# Designing a nanobody against a Pseudomonas peptidase C39 domain-containing protein

The target, a peptidase C39 domain-containing protein from Pseudomonas: MPKTPMIRQTTSNGCAWACIQMILCSHSFEPTLHLPIIPKKITDGIKKVSIRDLSSTFRLYGLRVRSWWLHEHELKNLTLPSIILFGKNHYAILVETNEQFSLIKDPRRGYLRISKTALDRLFGNIAIEILSNKTRQQSNRHS

The starting nanobody, numbered sequentially like the target: DVQLVESGGGLVQPGGSLRLSCAASESIISLGPMAWYRQGPGEQRELVAVIVPAGIANYADSVKGRFTISRDNAKNMVYLLMSNLRPEDTAVYYCNRNSSEPWGQGTQVTVSS

A model of the two together, with the target as the first chain:
């Protein structure tokens, strides 16, 4: 199983690019993955990257994505790792969540183990789920 | 319009080592992730290793622990260090980053038993 590495952002608006790189490492051997040239606005960390542009970038790499508007208690139903809006205008990776804690890979602050209450306060209600194409059972069992 | 040129292949005995090189005509930072593929006789081309600009790599199970991908952004080079080579590693090796672009000629690695 591919692991999700910790990658830090190099600019104040570089969190999206850091998250993309972490997800690409987790999906390196997906059958549909390919490595096109993507727009510099995604990689240069100068401007904030929209949810739409972030999702479109994963599709350019050949990955399936879904965007969700969720409450914190619904995050346990996602295929992980997923990207979440975390605080104001910031993206981070939700790696694990259970009844006691959540594990976050935050491009700004690194590895975080936070309480369910802290996640509820910090979660911005938007998640981007990245899906495997390996089998229908894996991709269709989220309910 | 990006040219990726592979070199460093050759004939080696089992257990030997080789370092493959991939020279890029453009900055590899702006190209994003880089990868090595290989195609053995009568086989389909397969992904061997990937490295993202941050320097984190991932590998096919068949080469983990034996192969190391690296990048030198200042020199616009990507490398594949292959150690403890086996006859099944015999293949043409290709550097590529965009599956929609033409493949280069590759570099032949032959591991003779």
């Amino acid at each position: 199983m591919p692991k999700t590495p910790m990658i830090r952002q190099t600019t104040s608006n570089g969190c999206a690019w850091a998250c993309i790189q972490m997800i690409l490492c987790s999906h390196s051997f997906e059958p549909t993955l390919h490595l096109p040239i993507i727009p510099k606005k995604i990689t240069d960390g100068i401007k904030k990257v929209s949810i739409r542009d972030l999702s479109s970038t994963f599709r350019l790499y050949g990955l399936r994505v879904r965007s969700w508007w969720l409450h914190e208690h619904e995050l346990k139903n996602l295929t992980l790792p997923s990207i979440i809006l975390f605080g104001k205008n910031h993206y981070a990776i939700l790696v694990e969540t259970n009844e006691q804690f959540s594990l976050i890979k935050d491009p700004r602050r690194g590895y975080l183990r936070i309480s369910k209450t802290a996640l509820d306060r910090l979660f911005g209600n938007i998640a981007i789920e990245i899906l495997s194409n390996k089998t229908r059972q894996q991709s269709n069992r989220h309910s | 319009d990006v040219q990726l040129v592979e070199s460093g292949g050759g004939l080696v005995q089992p257990g030997g080592s080789l370092r493959l090189s991939c020279a890029a005509s453009e900055s590899i930072i702006s190209l994003g992730p880089m990868a090595w593929y290989r195609q053995g006789p009568g086989e389909q081309r397969e992904l061997v290793a990937v490295i993202v600009p941050a320097g984190i790599a991932n590998y096919a199970d068949s080469v983990k622990g034996r192969f190391t991908i690296s990048r030198d952004n200042a020199k616009n080079m990507v490398y594949l260090l292959m150690s403890n080579l086996r006859p099944e590693d015999t293949a043409v090796y290709y550097c590529n980053r965009n599956s929609s672009e033409p493949w280069g000629q590759g570099t032949q690695v032959t591991v003779s038993s």

Every structure and binding effect described here is a computational prediction, not a measurement.

## Round 1: P53V+A54K+N98S

In the binder's CDR2, P53 rests against target W17, while A54 contacts target I7 and hydrogen-bonds through its backbone to Q21. In CDR3, N98 grazes target L35 and P36.

Applied to the starting design, these substitutions are predicted to disfavor binding. The variant cannot be placed reliably on the target. Lysine may be too long and charged for the spot beside I7, but its effect is not isolated.

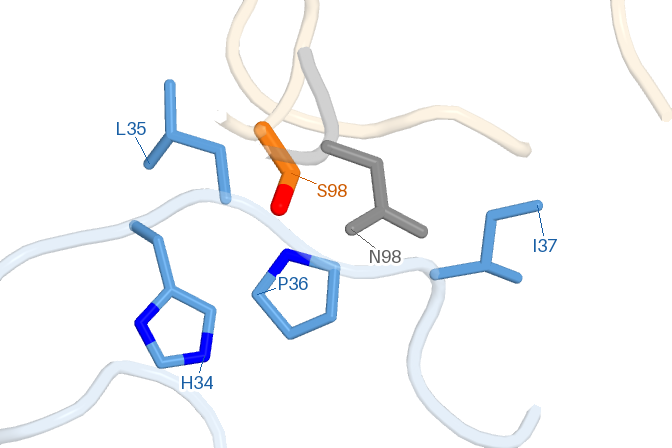
N98S overlaid on the parent's pose near target H34, L35, P36 and I37, with the old side chain gray, the new one orange and target residues blue. Only one of the repeated predictions is pictured each time, with dashes for its possible hydrogen bonds; the text counts only contacts that most of the models share.

## Round 2: A35L+N58Y+Y59H+S99E

Binder N58 hydrogen-bonds to the backbone of target C25 and lies against S28 and F29. Binder A35 and Y59 skim target L35 and F29, respectively, and binder S99 contacts target H34.

Upon substitution, the complex is predicted to form less readily. No convincing pose emerges, perhaps because the larger leucine and tyrosine crowd the interface.

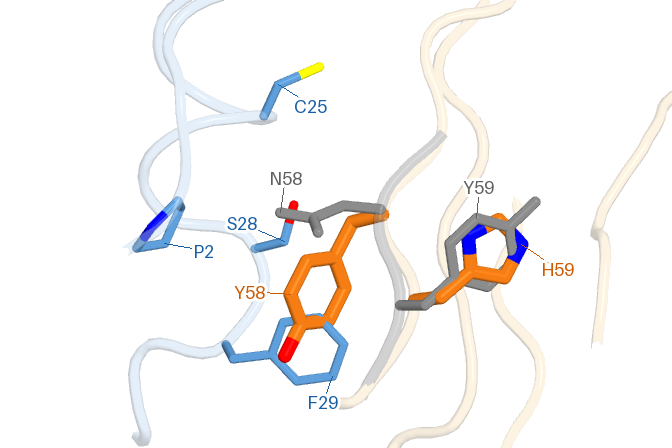
N58Y+Y59H overlaid on the parent's pose near target P2, C25, S28 and F29.

## Round 3: P33Y+N98W+S99Q

P33 in the binder's CDR1 sits on target L35, while binder N98 and S99 face the target loop from H34 to P36.

With these changes, predicted binding weakens. The pose is again uncertain, and two new aromatic rings may be more than fits around target L35.

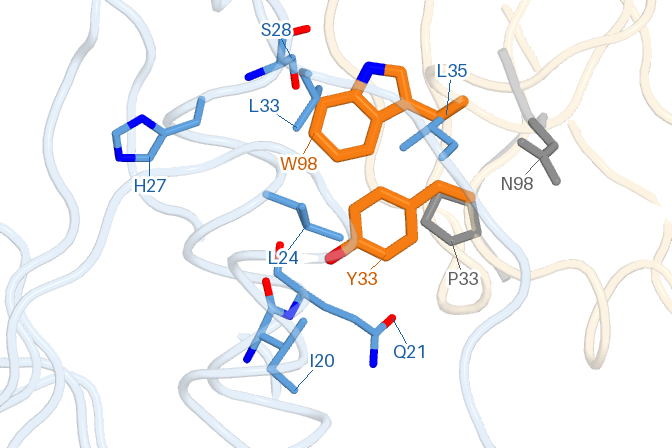
P33Y+N98W overlaid on the parent's pose near target Q21, L24, L33 and L35.

## Round 4: Y59D+N98P+S99A

Binder Y59 and N98 make only glancing contact, with target F29 and L35/P36 respectively, and binder S99 leans on target H34.

Predicted binding by this variant trails that of the parent. There is no dependable pose to explain why, though proline could restrict the shape of CDR3.

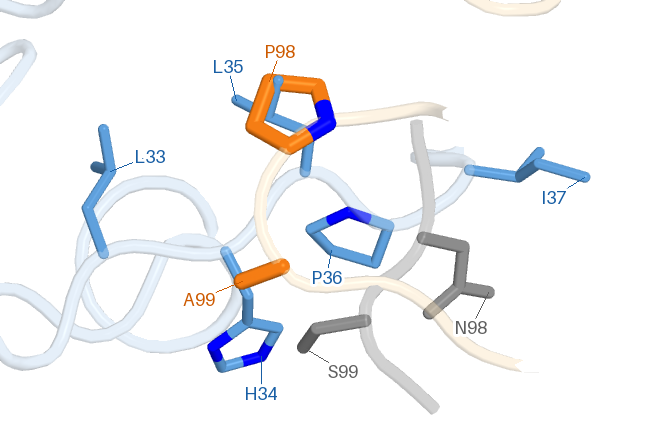
N98P+S99A overlaid on the parent's pose near target L33 through I37.

## Round 5: A35G+P53G+I56V+R97E

Binder I56 nestles among target P5, I7 and C25. Binder P53 meets target W17, binder R97 meets target I37, and binder A35 brushes target L35.

In our computational screen, this set is predicted to weaken binding. The pose is unresolved. Trimming three side chains and reversing a charge plausibly costs packing, and the glycines may loosen the backbone.

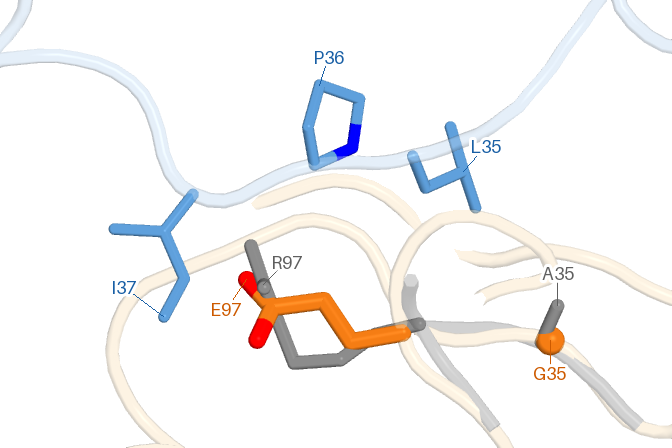
R97E+A35G overlaid on the parent's pose near target L35, P36 and I37.

## Round 6: S99Y

This substitution replaces the small CDR3 serine that touches target H34.

Applied to the parent, S99Y is predicted to disfavor binding, so the starting design stays. Without a trustworthy pose the cause is unclear, but a bulky ring may fit poorly here.

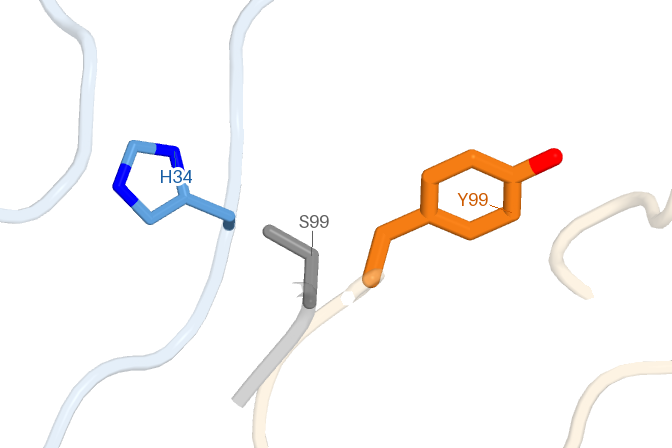
S99Y overlaid on the parent's pose beside target H34.

## Round 7: P33V+P53T+N58V+N98S

The binder's prolines 33 and 53 contact target L35 and W17, respectively. Binder N58 hydrogen-bonds to target C25 and touches S28 and F29, while binder N98 grazes target L35 and P36.

Upon these substitutions, the complex is predicted to form far more readily, and the variant becomes the parent.

Binder V33 reaches both target W17 and L35. Binder T53 stays against target W17, hydrogen-bonds to it and adds a backbone bond to Q21. Binder V58 gives up the hydrogen bond but covers target C25, S28 and F29. Binder S98 settles on target P36, and neighboring S99 now hydrogen-bonds to the target's L35 backbone, although binder L31 loses target I37.

Compact side chains seem to let the surfaces fit closely, but no single substitution can take the credit.

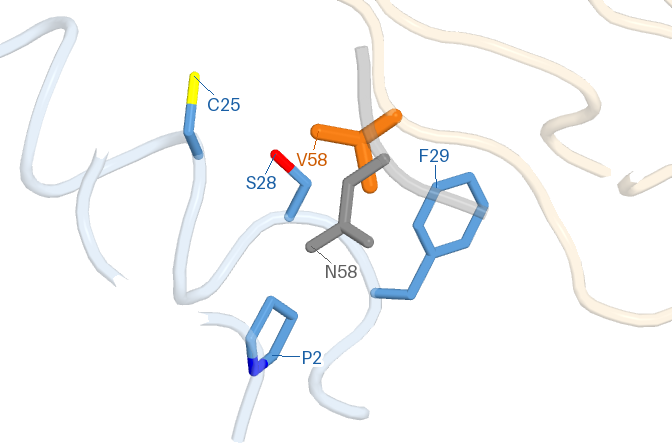
N58V with target P2, C25, S28 and F29.

## Round 8: I29V+T53P+A54G+V58D

Binder T53 and A54 both bond to target Q21 through their backbones, and they touch W17 and I7, respectively. Binder V58 covers target C25, S28 and F29, while binder I29 skims target T43.

With this set, predicted binding weakens sharply. No reliable pose remains. Likely costs include losing the threonine's hydroxyl and putting a charge on a largely nonpolar patch.

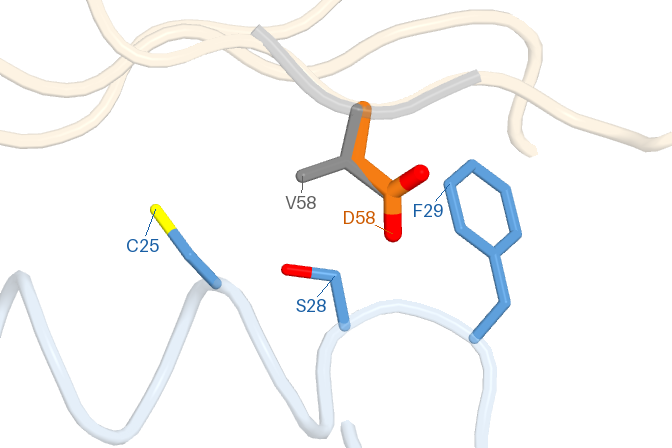
V58D overlaid on the parent's pose near target C25, S28 and F29.

## Round 9: S30N+S98H+S99F

Binder S30 contacts target K40 and bonds through its backbone to T43. Binder S98 rests on target P36, and binder S99 touches target H34 and bonds to the L35 backbone.

Predicted binding by this variant falls far behind the parent's. Its placement is uncertain, but two rings could keep CDR3 from approaching the target's backbone.

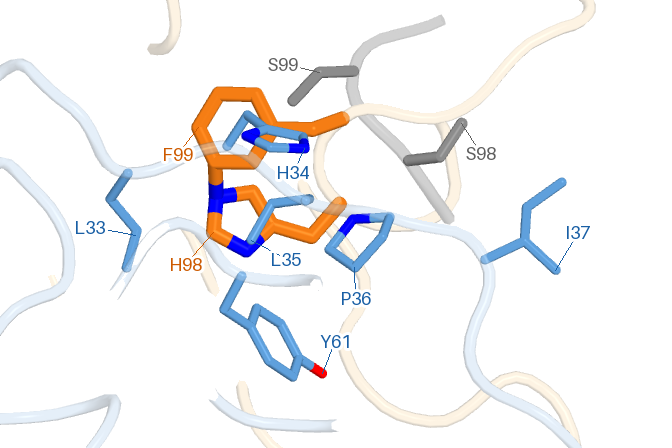
S99F+S98H overlaid on the parent's pose near target L33 through I37 and Y61.

## Round 10: I29V+S99E+E101A

Binder I29 only brushes target T43, binder S99 holds target H34 and the L35 backbone, and binder E101 has no lasting contact.

Our screen predicts that this combination strengthens binding, and all three substitutions carry forward.

Binder E99 keeps the serine's contacts and also lies against target L35. Binder A101 meets target I37, and binder S98 gains hydrogen bonds to the backbone of target L35 and I37. Binder V29 remains peripheral, so the gain probably comes from CDR3. S99E also appeared in round 2, where a different parent and different companions gave the opposite result.

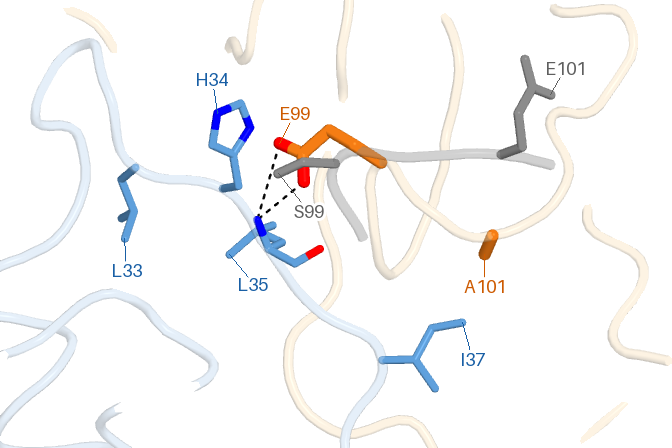
S99E+E101A with target L33, H34, L35 and I37.

## Round 11: E99S

This reverts binder E99, which lies along target H34 and L35 and bonds to the L35 backbone.

Applied to the parent, E99S is predicted to disfavor binding, so glutamate stays.

Serine keeps the backbone bonds but loses the packing against target L35, and binder S98 loses both its bonds to the target's backbone. Smaller shifts around target F29 and I37 evidently do not compensate. Glutamate forms no salt bridge here, so its longer side chain may help by seating the loop.

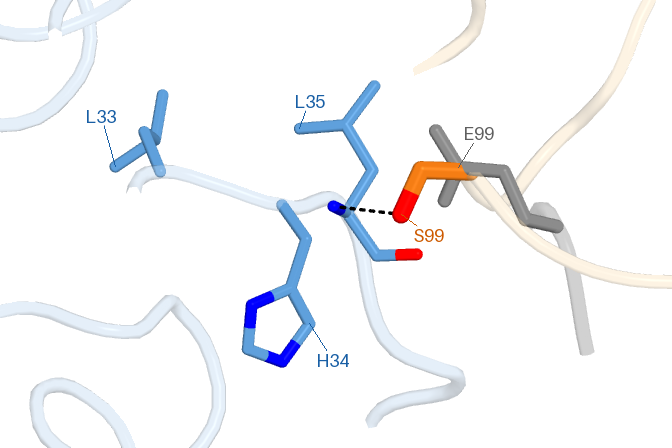
E99S with target L33, H34 and L35.

## Round 12: V50F

V50, at the start of the binder's CDR2, rests against target F29.

Upon V50F, the complex is predicted to form more readily, making this the new parent.

The phenylalanine trades target F29 for S28 and L35. Its ring probably fills space between these two parts of the target that valine cannot span.

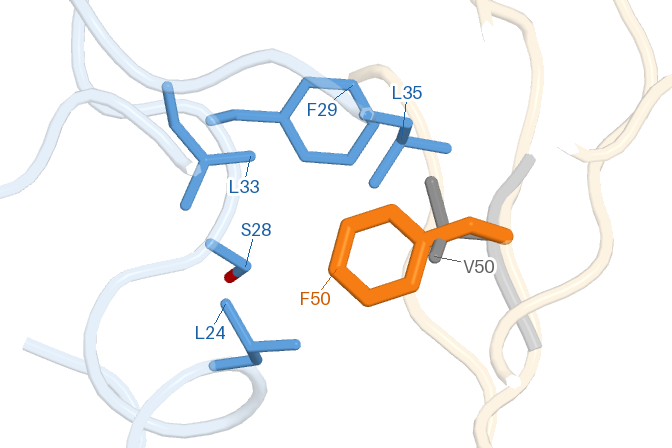
V50F with target L24, S28, F29, L33 and L35.

## Round 13: T53P+I56K+V58G+E99N

Binder T53 bonds to target W17 and Q21, and binder I56 and V58 together cover target P5, I7, C25, S28 and F29. Binder E99 grips target L35.

With these substitutions, predicted binding weakens, and the parent stands.

Binder P53 touches target W17 but makes neither hydrogen bond. Binder K56 loses target C25, binder G58 makes only faint contact, and binder N99 keeps just one bond to target L35. Binder L47 and F50 gain contacts, but CDR1 lets go of target K40 and T43. The loss appears to be spread across the interface.

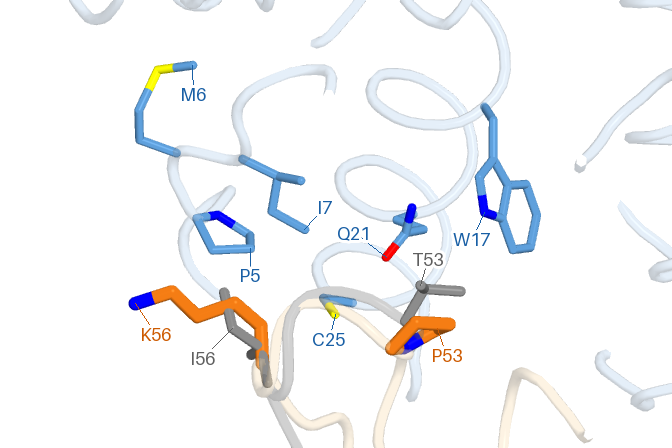
I56K+T53P with target P5, I7, W17, Q21 and C25.

## Round 14: E26Y+F50L+T53Y+I56F

Binder E26 forms a salt bridge with target K40, and binder F50 spans target S28 and L35. Binder T53 bonds to target W17 and Q21, while binder I56 sits among target P5, I7 and C25.

Predicted binding by this variant trails the parent's by a wide margin.

Binder Y26 finds no stable partner, binder L50 loses target S28, binder Y53 loses the bond to target W17, and binder F56 loses target I7. Binder S30 and V33 also shed contacts, with only scattered gains elsewhere. The new rings apparently cannot replace a charge pair, a well-placed hydroxyl and a branched side chain.

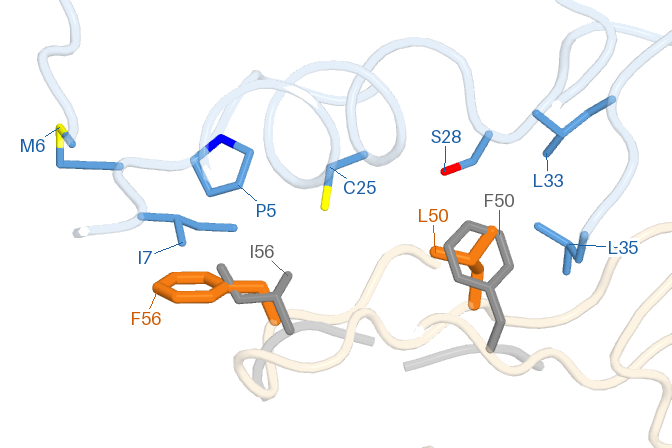
I56F+F50L with target P5, I7, C25, S28 and L35.

## Round 15: F50V+V58D+S98G+E99P

Binder F50 and V58 cover target C25, S28, F29 and L35 between them. Binder S98 and E99 hydrogen-bond along the backbone of target L35 and I37.

In our screen, this set is predicted to weaken binding greatly, and it yields no credible pose. It undoes V50F and puts a charge by target F29. Glycine also lacks serine's hydroxyl and proline lacks a backbone NH, which likely disrupts CDR3's bonding.

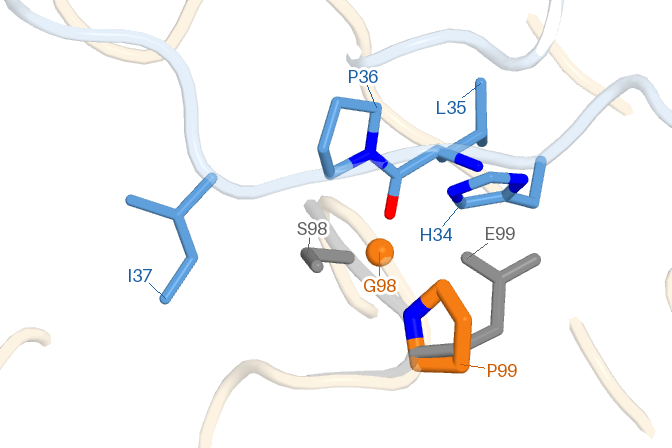
E99P+S98G overlaid on the parent's pose near target H34 through I37.

## The final design

The best design is the round 12 variant, I29V+P33V+V50F+P53T+N58V+N98S+S99E+E101A. It has a confidently modelled interface and far better predicted binding than the start.

Its sequence: DVQLVESGGGLVQPGGSLRLSCAASESIVSLGVMAWYRQGPGEQRELVAFIVTAGIAVYADSVKGRFTISRDNAKNMVYLLMSNLRPEDTAVYYCNRSESAPWGQGTQVTVSS

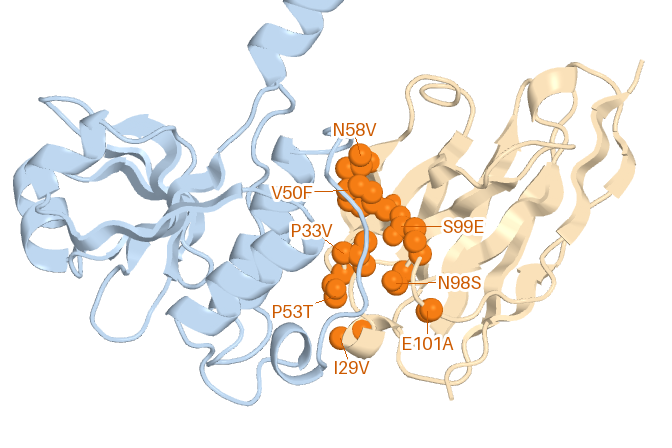
The final complex, with the target pale blue, the binder pale orange and the changed side chains as orange spheres.

## What this target wants

The predictions favor close nonpolar packing: binder V33 on target W17 and L35, binder F50 across target S28 and L35, and binder V52, A54, I56 and V58 over target P5, I7, Q21, C25 and F29.

They also favor a few polar anchors. Binder T53 bonds to target W17 and Q21, binder E26 pairs with target K40, and binder S30 bonds to target T43. Along target L35 to I37, the preferred CDR3 has a small hydroxyl at 98, glutamate at 99 and alanine at 101.

Predicted binding suffers in variants with charges at binder positions 54, 56 or 58, aromatics at 33, 53, 56 or 58, or rings at 98 or 99. Most of these warnings come from combined substitutions, so the firmest lessons are the isolated ones: phenylalanine over valine at 50, and glutamate over serine, and serine over tyrosine, at 99.